Client: The target is a CsgD-family DNA-binding transcriptional regulator from Aureimonas jatrophae.

Target sequence: MQESQRRSEVELPTVEDMRTAWGMTPAESRLAVLMLKPMSLQDASRHLGISIETARTHLKALFAKTQTNRQAELVIRLLATARQ

Starting nanobody, numbered sequentially: QVQLVETGGGLVQAGGSLRLSCAASGRSASNLNYAWFRQAPGTEREFVALILYSGAPLYADSVKGRFVISRDNDKNMAYLQMNSLKSEDTAIYYCGAIKDVNDILLILRGKLDYWGQGTQVTVSS

Folding the sequences together gives this model.
């Protein structure tokens, strides 16, 4: 049996939930969704078709809006986003 | 080289409360991230809550609003306050710990470096 069959007890928030809760721009929300996946910021920037510098700018804005200053804490805050 | 010991389990009526404690000891028992997992008979161990060394908490959807995780860094303790208990909360509760904060998703999957032996929580209806 594959490990991928285990159910997650923490349901991922939707893009709309995160945008509503934190006042994200569309660009910021696209990055936020990817930060909940097992990928680096560099991989996320390539997936979005933006420079790593632009991705860092979006990440900084996400830190400000979620009142965090570390990526691990940002991920926790996003995972805890209230669903509508 | 970290040992975790859970205490505070027991029998409680539905609607009641319990407080679980996890004492960490040994070399490098400071600076841990803690998580609670639980396992009922015939089921897989499931995530309940975690708390980062910074104090940032995350809860499973099934316990949000009823359970509160906390920590005391001076005592190397983590706590799980369980309120409004339901029969479906009946399980063995395990404390786990790890130092790697970059692996939040691994914590959710139970990929922790240290585990306690568990404490039984039984909620009667």
């Amino acid at each position: 049996m594959q490990e991928s069959q285990r159910r997650s007890e923490v349901e991922l928030p939707t893009v709309e939930d995160m945008r509503t809760a934190w006042g994200m721009t569309p660009a910021e929300s696209r990055l936020a969704v990817l930060m909940l996946k097992p990928m680096s910021l560099q991989d996320a920037s390539r997936h979005l078709g933006i420079s790593i510098e632009t991705a860092r700018t979006h990440l900084k804005a996400l830190f400000a809006k979620t009142q965090t200053n570390r990526q691990a804490e940002l991920v926790i805050r996003l995972l805890a986003t209230a669903r509508q | 080289q970290v040992q975790l010991v859970e205490t505070g389990g027991g029998l409680v009526q539905a609607g009641g409360s319990l407080r679980l404690s996890c004492a960490a000891s040994g070399r490098s028992a400071s600076n841990l991230n803690y998580a609670w997992f639980r396992q009922a008979p015939g089921t897989e161990r499931e995530f309940v809550a975690l708390i980062l060394y910074s104090g940032a908490p995350l809860y499973a959807d099934s316990v949000k609003g009823r359970f509160v995780i906390s920590r005391d860094n001076d005592k190397n303790m983590a706590y799980l306050q369980m309120n409004s208990l339901k029969s479906e909360d009946t399980a063995i509760y395990y404390c786990g710990a790890i130092k790697d904060v970059n692996d939040i998703l691994l914590i959710l999957r139970g990929k922790l470096d240290y585990w306690g032996q568990g404490t039984q929580v039984t909620v009667s209806s």

Consultant: Every structure and binding outcome here comes from computation, not measurement.

Client: Up, down, or flat: binding after L58->V in the binder's CDR2?

Consultant: Predicted to go far down. L58 rests against target V10, I76, L79 and A80, while the mutant has no reliable pose. Valine is shorter and branches near the backbone, so it may fit this hydrophobic patch poorly. L58 stays.

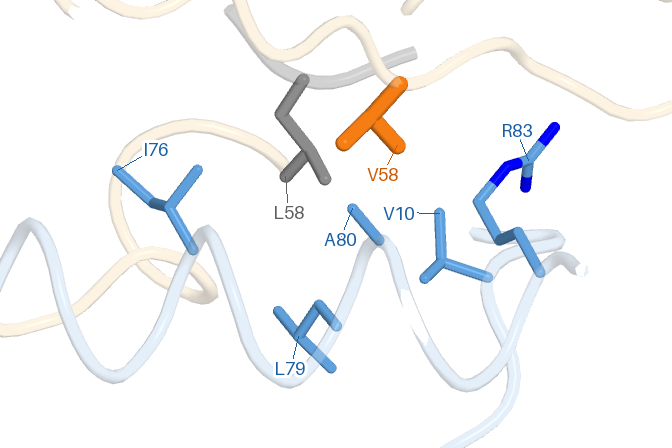
L58->V, with the old side chain gray, the new one orange, and target V10, I76, L79, A80 and R83 blue. These views use one predicted model apiece and draw its polar contacts as dashes; only those that persist from model to model count as bonds in the text.

Client: Is the mutant with I104->L and L108->F, both in CDR3, a stronger binder?

Consultant: No, it's predicted to be much weaker. I104 sits against target A72, V75 and I76, and L108 grazes target V10 and L79. The mutant cannot be placed with confidence. Altered branching or added bulk could be responsible, and neither substitution is kept.

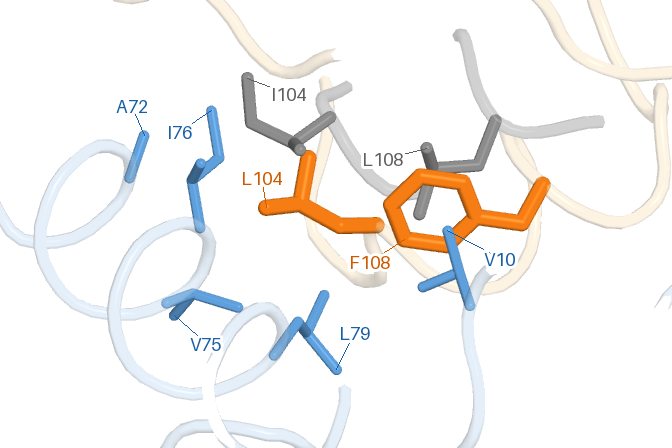
I104->L and L108->F beside target V10, A72, V75, I76 and L79.

Client: Should D103->N and L105->M, in CDR3, go into the affinity-maturation round?

Consultant: Yes; together they seem to boost predicted binding, making this the best design so far. D103 has no stable partner, whereas N103 hydrogen-bonds to the backbone of target K37 and M39 and touches P38. Unlike aspartate, asparagine can donate hydrogen bonds. M105 keeps leucine's contact with target K37 and adds L36 and V75. Binder L106 also gains target P38, while binder L50 loses target I76. Either substitution could supply the gain.

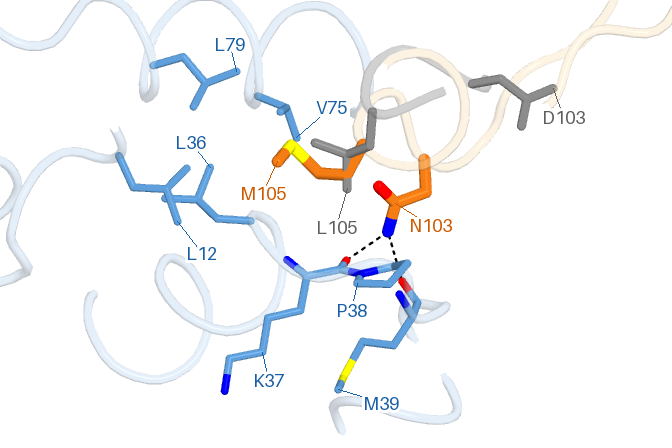
D103->N and L105->M with target residues including L36, K37, P38, M39 and V75.

Client: Is binding to the target preserved in the L58->Y mutant?

Consultant: No, predicted binding is reduced. In the best design so far, L58 leans on target L79; tyrosine reaches V10 too. Meanwhile, binder framework residue D61 trades its hydrogen bond to the target's E11 backbone for a salt bridge with R83. The larger ring may disturb its surroundings, and leucine stays.

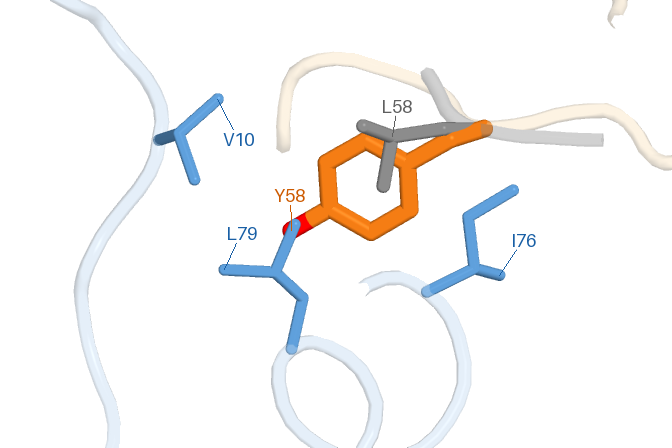
L58->Y beside target V10, I76 and L79.

Client: Up, down, or flat after V101->K in CDR3?

Consultant: Down, by prediction, so it is dropped. V101 brushes target A72, lysine finds no lasting contact, and binder N103 loses its hydrogen bond to the target's M39 backbone. A long, charged side chain without a partner may unsettle the loop.

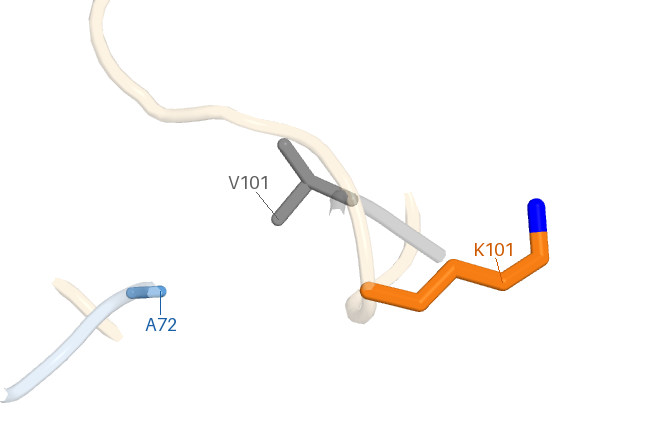
V101->K near target A72.

Client: Do S54->K and Y59->W in CDR2 make a stronger binder?

Consultant: No, a far weaker one is predicted, with no dependable pose. S54 hydrogen-bonds to target E73, and Y59 skims target E9 and V10. Lysine could complement glutamate's charge but may be too long here, or the tryptophan may be at fault. Both are discarded.

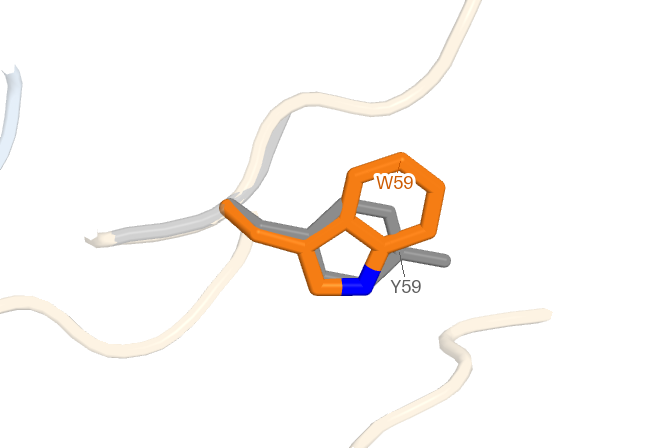
Y59->W, with the mutant laid onto the earlier design's pose and no target residue close enough to draw.

Client: Should L58->W and the CDR3 substitution R109->I go into affinity maturation?

Consultant: No; they seem to undermine predicted binding severely. L58 contacts target L79, and R109 lightly touches target P38. The mutant has no trustworthy placement, so crowding by tryptophan is only a guess, and losing the arginine may matter too.

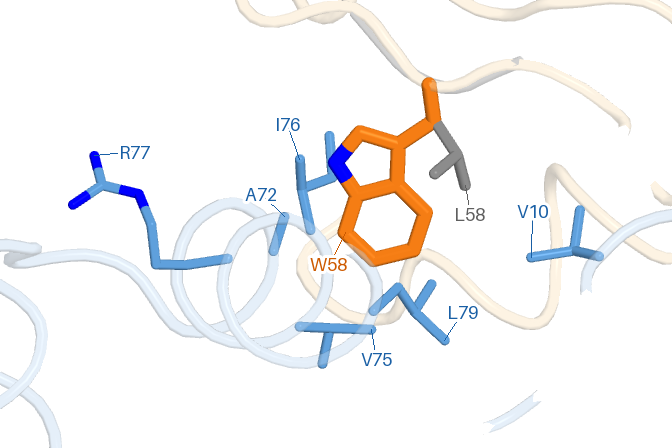
L58->W laid onto the earlier design's pose, near target residues including V10, I76 and L79.

Client: Is binding preserved with N103->Y?

Consultant: Preserved and improved, in the prediction, so this becomes the best design so far. Asparagine's hydrogen bonds to the backbone of target K37 and M39 give way to a ring lying against P38, M39 and S40. That broad contact may outweigh both the lost bonds and binder M105's lost contact with target L36.

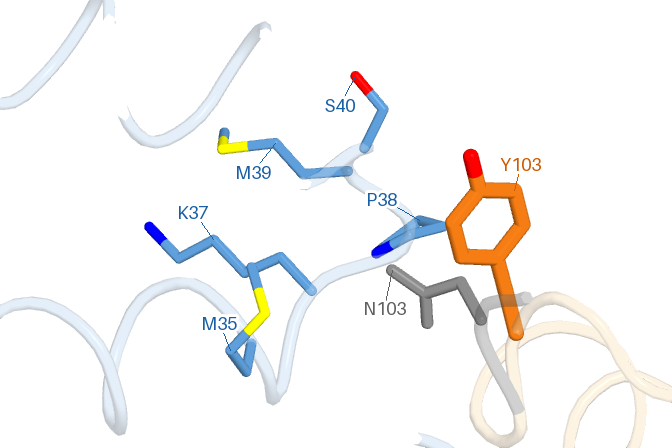
N103->Y beside target M35, K37, P38, M39 and S40.

Client: Up, down, or flat: binding after A56->S in CDR2?

Consultant: Flat, as modelled. Alanine just reaches target E73 and I76, and serine's hydroxyl adds a hydrogen bond to E73. That bond may only repay the cost of displacing water. The best design so far keeps A56.

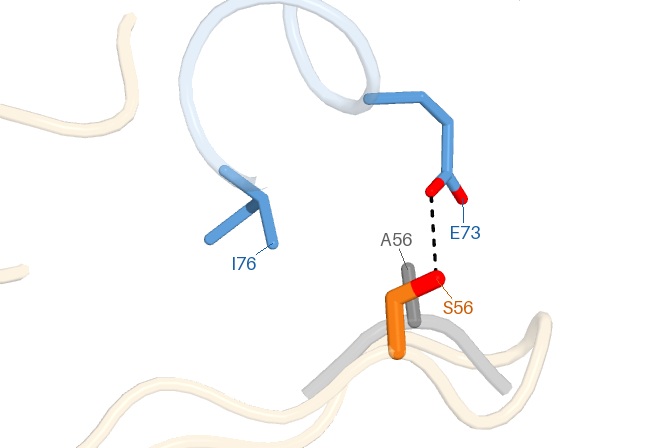
A56->S beside target E73 and I76.

Client: Is the mutant with Y103->R and R109->E a stronger binder?

Consultant: No, it's expected to be much weaker. Tyrosine covers target P38, M39 and S40, but arginine retains only P38. E109 lacks R109's faint contact with target P38, and binder L106 loses that proline too. The pair appears to loosen CDR3's hold on this target loop and is not kept.

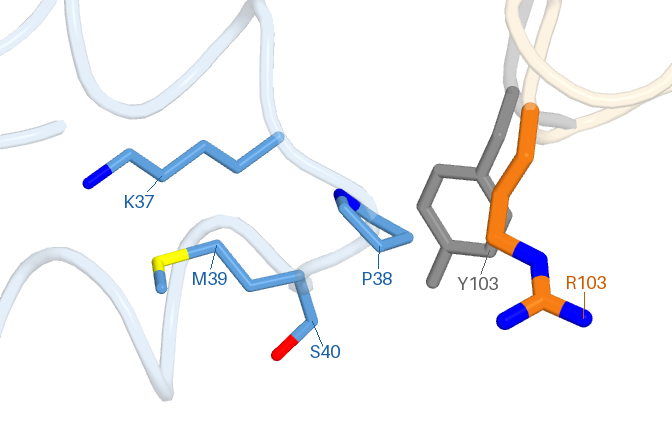
Y103->R beside target K37, P38, M39 and S40.

Client: Should A56->W and I104->F go into the maturation round?

Consultant: No; they seem to cut predicted binding sharply. Where alanine grazes target E73 and I76, W56 presses on both, plus T68 and R77. F104 meets target A72, V75 and I76, as isoleucine does. Binder M105 gains target L36 and K37, while binder L108 loses target V10. The contacts alone don't explain the drop, though the large rings may strain the fit.

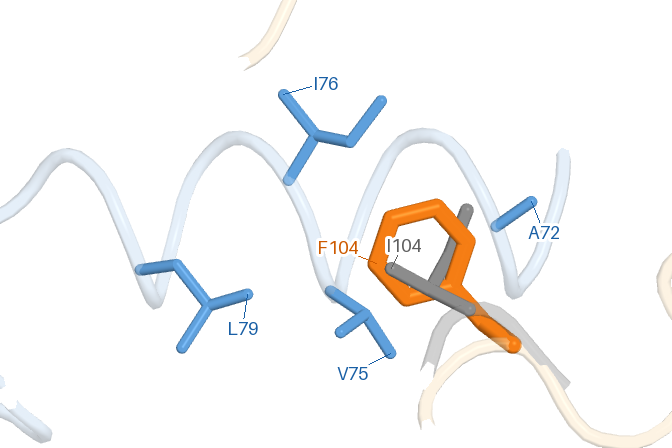
I104->F beside target A72, V75, I76 and L79.

Client: Is binding preserved in the I104->V mutant?

Consultant: Yes, predicted binding is essentially preserved. Valine keeps isoleucine's contacts with target A72, V75 and I76, and binder M105 picks up target L36. A smaller side chain with the same branching seems sufficient against this helix. Without a clear gain, I104 remains.

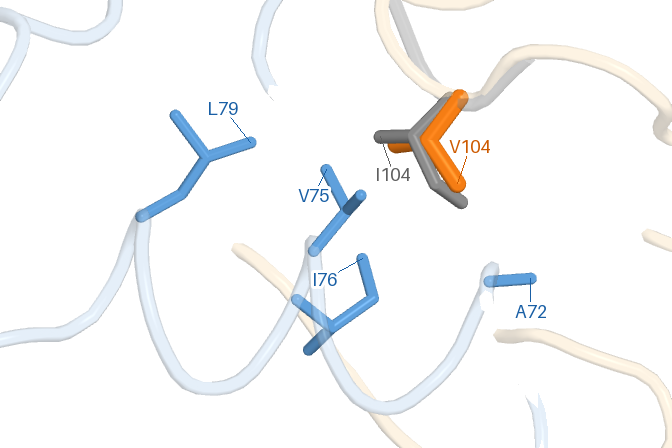
I104->V beside target A72, V75, I76 and L79.

Client: Up, down, or flat after L58->D with L106->I in CDR3?

Consultant: Far down in the prediction, and no convincing pose emerges. Here L58 lies against target V10, I76 and L79, and L106 against target P38. Burying a charge in leucine's hydrophobic patch is probably costly, though the effect of I106 cannot be separated. Neither is carried forward.

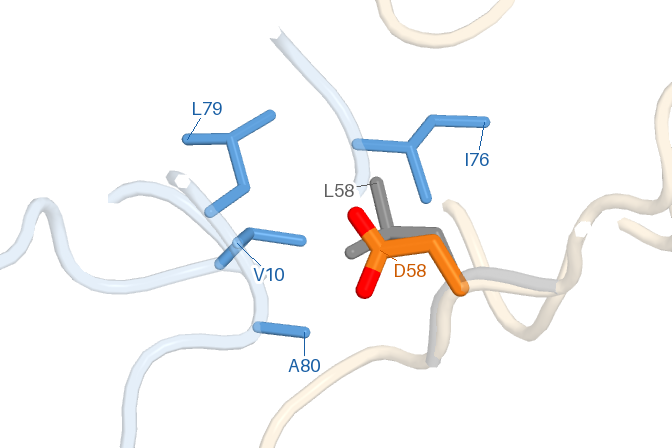
L58->D laid onto the earlier design's pose, with target V10, I76, L79 and A80.

Client: Do V101->M and Y103->M give a stronger binder?

Consultant: No, a weaker one, as computed. M101 only brushes target A72, just like valine. M103 keeps target P38 and M39 but loses S40, while binder M105 gains target L36. A flexible chain may replace the ring poorly, but either substitution could be responsible, and both are dropped.

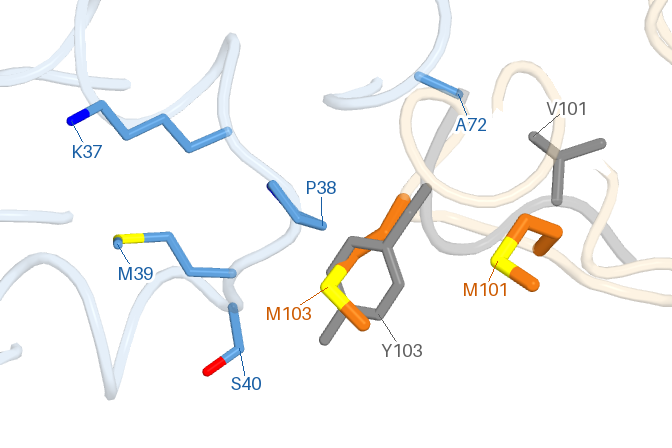
V101->M and Y103->M with target K37, P38, M39, S40 and A72.

Client: Should A56->S go into maturation together with N102->V in CDR3?

Consultant: Yes; the pair seems to raise predicted binding and gives the best design so far. S56 again replaces alanine's glancing contacts with a hydrogen bond to target E73. Since A56->S alone is flat, the gain points to V102, by itself or with serine. Neither N102 nor V102 touches the target consistently, so the contacts don't explain it; an effect on loop shape is possible.

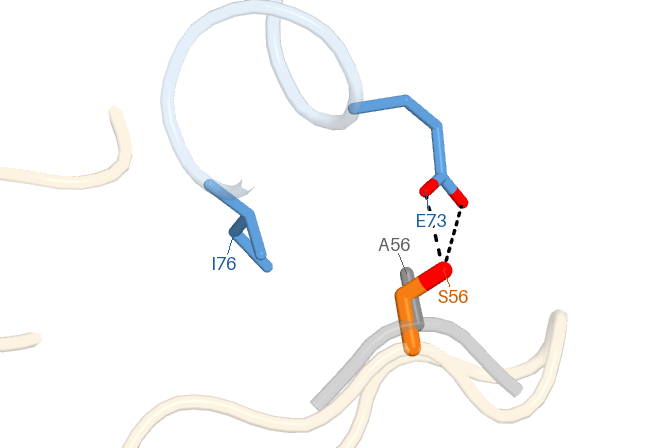
A56->S with target E73 and I76.

Client: Is binding preserved with S56->Y and Y103->F?

Consultant: No, it's predicted to be greatly reduced. Y56 rests on target E73 and I76 without serine's hydrogen bond. F103 keeps tyrosine's contacts with target P38 and M39, but the binder shifts position. Bulk at binder position 56 is a plausible cause, though the missing hydroxyl at 103 may contribute. S56 and Y103 stay.

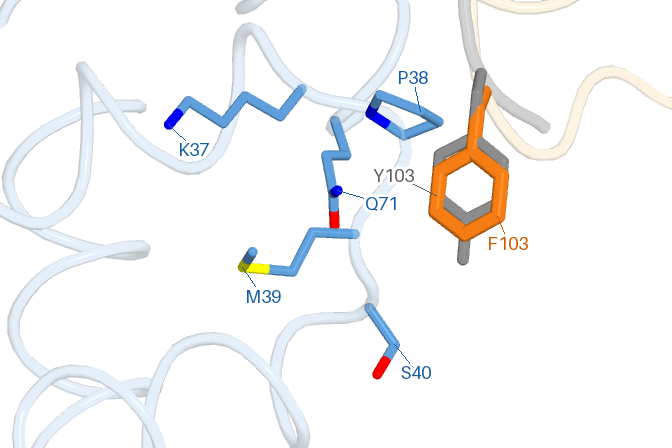
Y103->F beside target K37, P38, M39, S40 and Q71.

Client: Up, down, or flat after Y103->G and I104->L?

Consultant: Down, as modelled, so neither is kept. Tyrosine lies on target P38 and M39, whereas glycine scarcely reaches M39 and Q71. L104 retains target A72, V75 and I76. Binder V102 gains a backbone hydrogen bond to target Q71, and binder M105 gains target L36 and K37, but framework F47 and A60 lose target E9. Lost packing or a floppier loop may outweigh the gains.

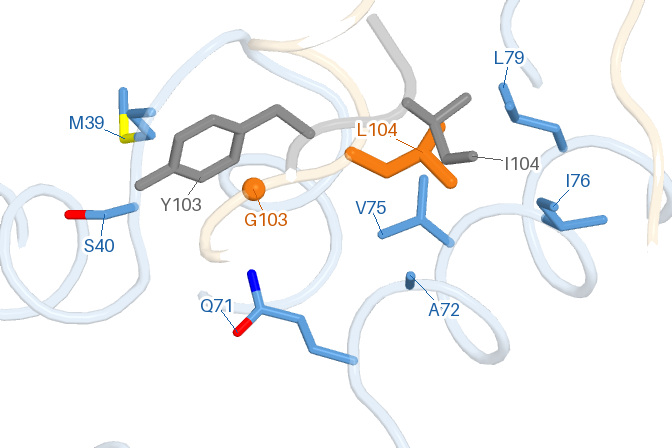
Y103->G and I104->L with target residues including M39, Q71, A72, V75 and I76.

Client: Is the mutant with L50->P in CDR2 and Y103->N a stronger binder?

Consultant: No, it's predicted to be far weaker, and its placement is uncertain. L50 only grazes target I76, while Y103 contacts target P38 and M39. Asparagine is tolerated at 103 in an earlier design, so suspicion falls on proline distorting the binder's backbone, though that is not isolated. The pair is set aside.

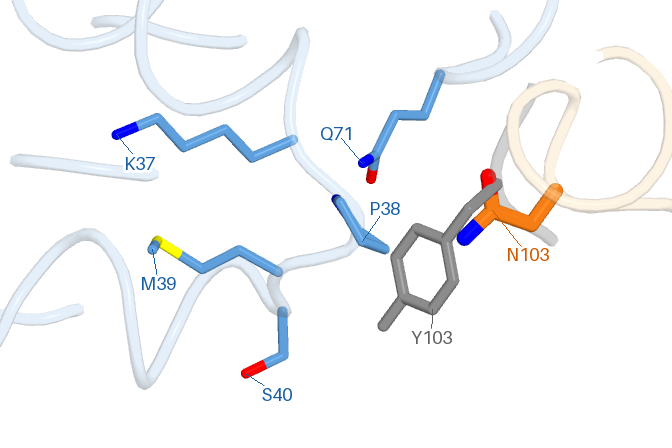
Y103->N laid onto the earlier design's pose, with target K37, P38, M39, S40 and Q71.

Client: Should Y103->N and I104->V go into the maturation round?

Consultant: Yes; together they seem to strengthen predicted binding, and both are kept. N103 exchanges ring contacts with target P38 and M39 for hydrogen bonds to the backbone of M35, K37 and M39. V104 holds target A72 and V75 but releases I76. Binder V102 gains target S40 and a backbone hydrogen bond to Q71, and binder M105 gains target L36. Binder E46 parts from the like-charged target E9, and binder L52 loses target E73.

In earlier backgrounds, tyrosine beats asparagine and I104->V is flat. The benefit therefore seems to depend on context, perhaps because the flanking valines help seat the asparagine.

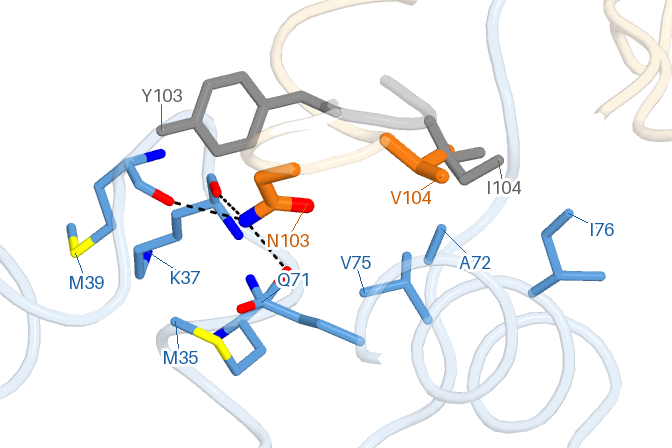
Y103->N and I104->V with target M35, K37, M39, Q71, A72, V75 and I76.

Client: Which design is best overall?

Consultant: That last mutant. It carries A56->S, N102->V, D103->N, I104->V and L105->M, has a confidently modelled interface, and is predicted to bind far better than the start.

Final sequence: QVQLVETGGGLVQAGGSLRLSCAASGRSASNLNYAWFRQAPGTEREFVALILYSGSPLYADSVKGRFVISRDNDKNMAYLQMNSLKSEDTAIYYCGAIKDVVNVMLILRGKLDYWGQGTQVTVSS

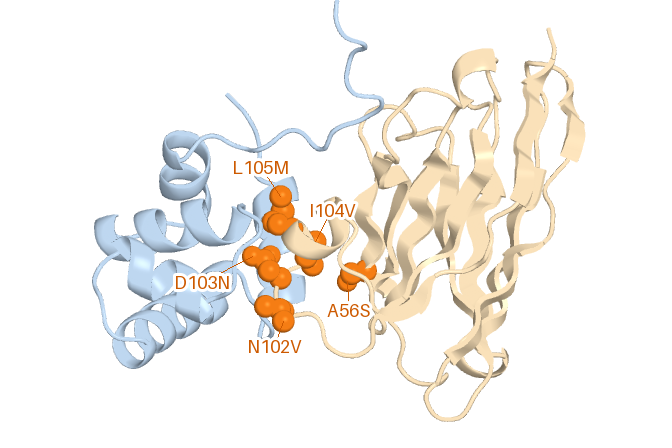
The final complex, with the target pale blue, the binder pale orange, and side chains that differ from the start as orange spheres.

Client: What does this target want from a binder?

Consultant: The predictions favor modestly sized hydrophobic side chains against its helices and hydrogen bonds to its exposed backbone. In CDR3, that means valine at 101 and valine or isoleucine at 104 against target A72, with 104 also covering V75. Methionine at 105 spans target L36 to P38 and V75, and binder L106 and R109 rest on target P38. Position 103 suits tyrosine or, with valines at 102 and 104, an asparagine that bonds to the target's backbone.

In CDR2, they favor serines at 54 and 56 for target E73, leucine at 52 against target A72 and I76, and leucine at 58 against target L79. The framework contributes too: binder E46 forms a salt bridge with target R7, and binder F47 and D61 hydrogen-bond along the target's S8 to E11 stretch.

The predictions argue against lysine at binder position 101 and against replacing L58, since every mutant there fares worse. Large rings at 56, 104 or 108, proline at 50, and new charges at 54, 103 or 109 are also best avoided, although that evidence comes only from paired substitutions.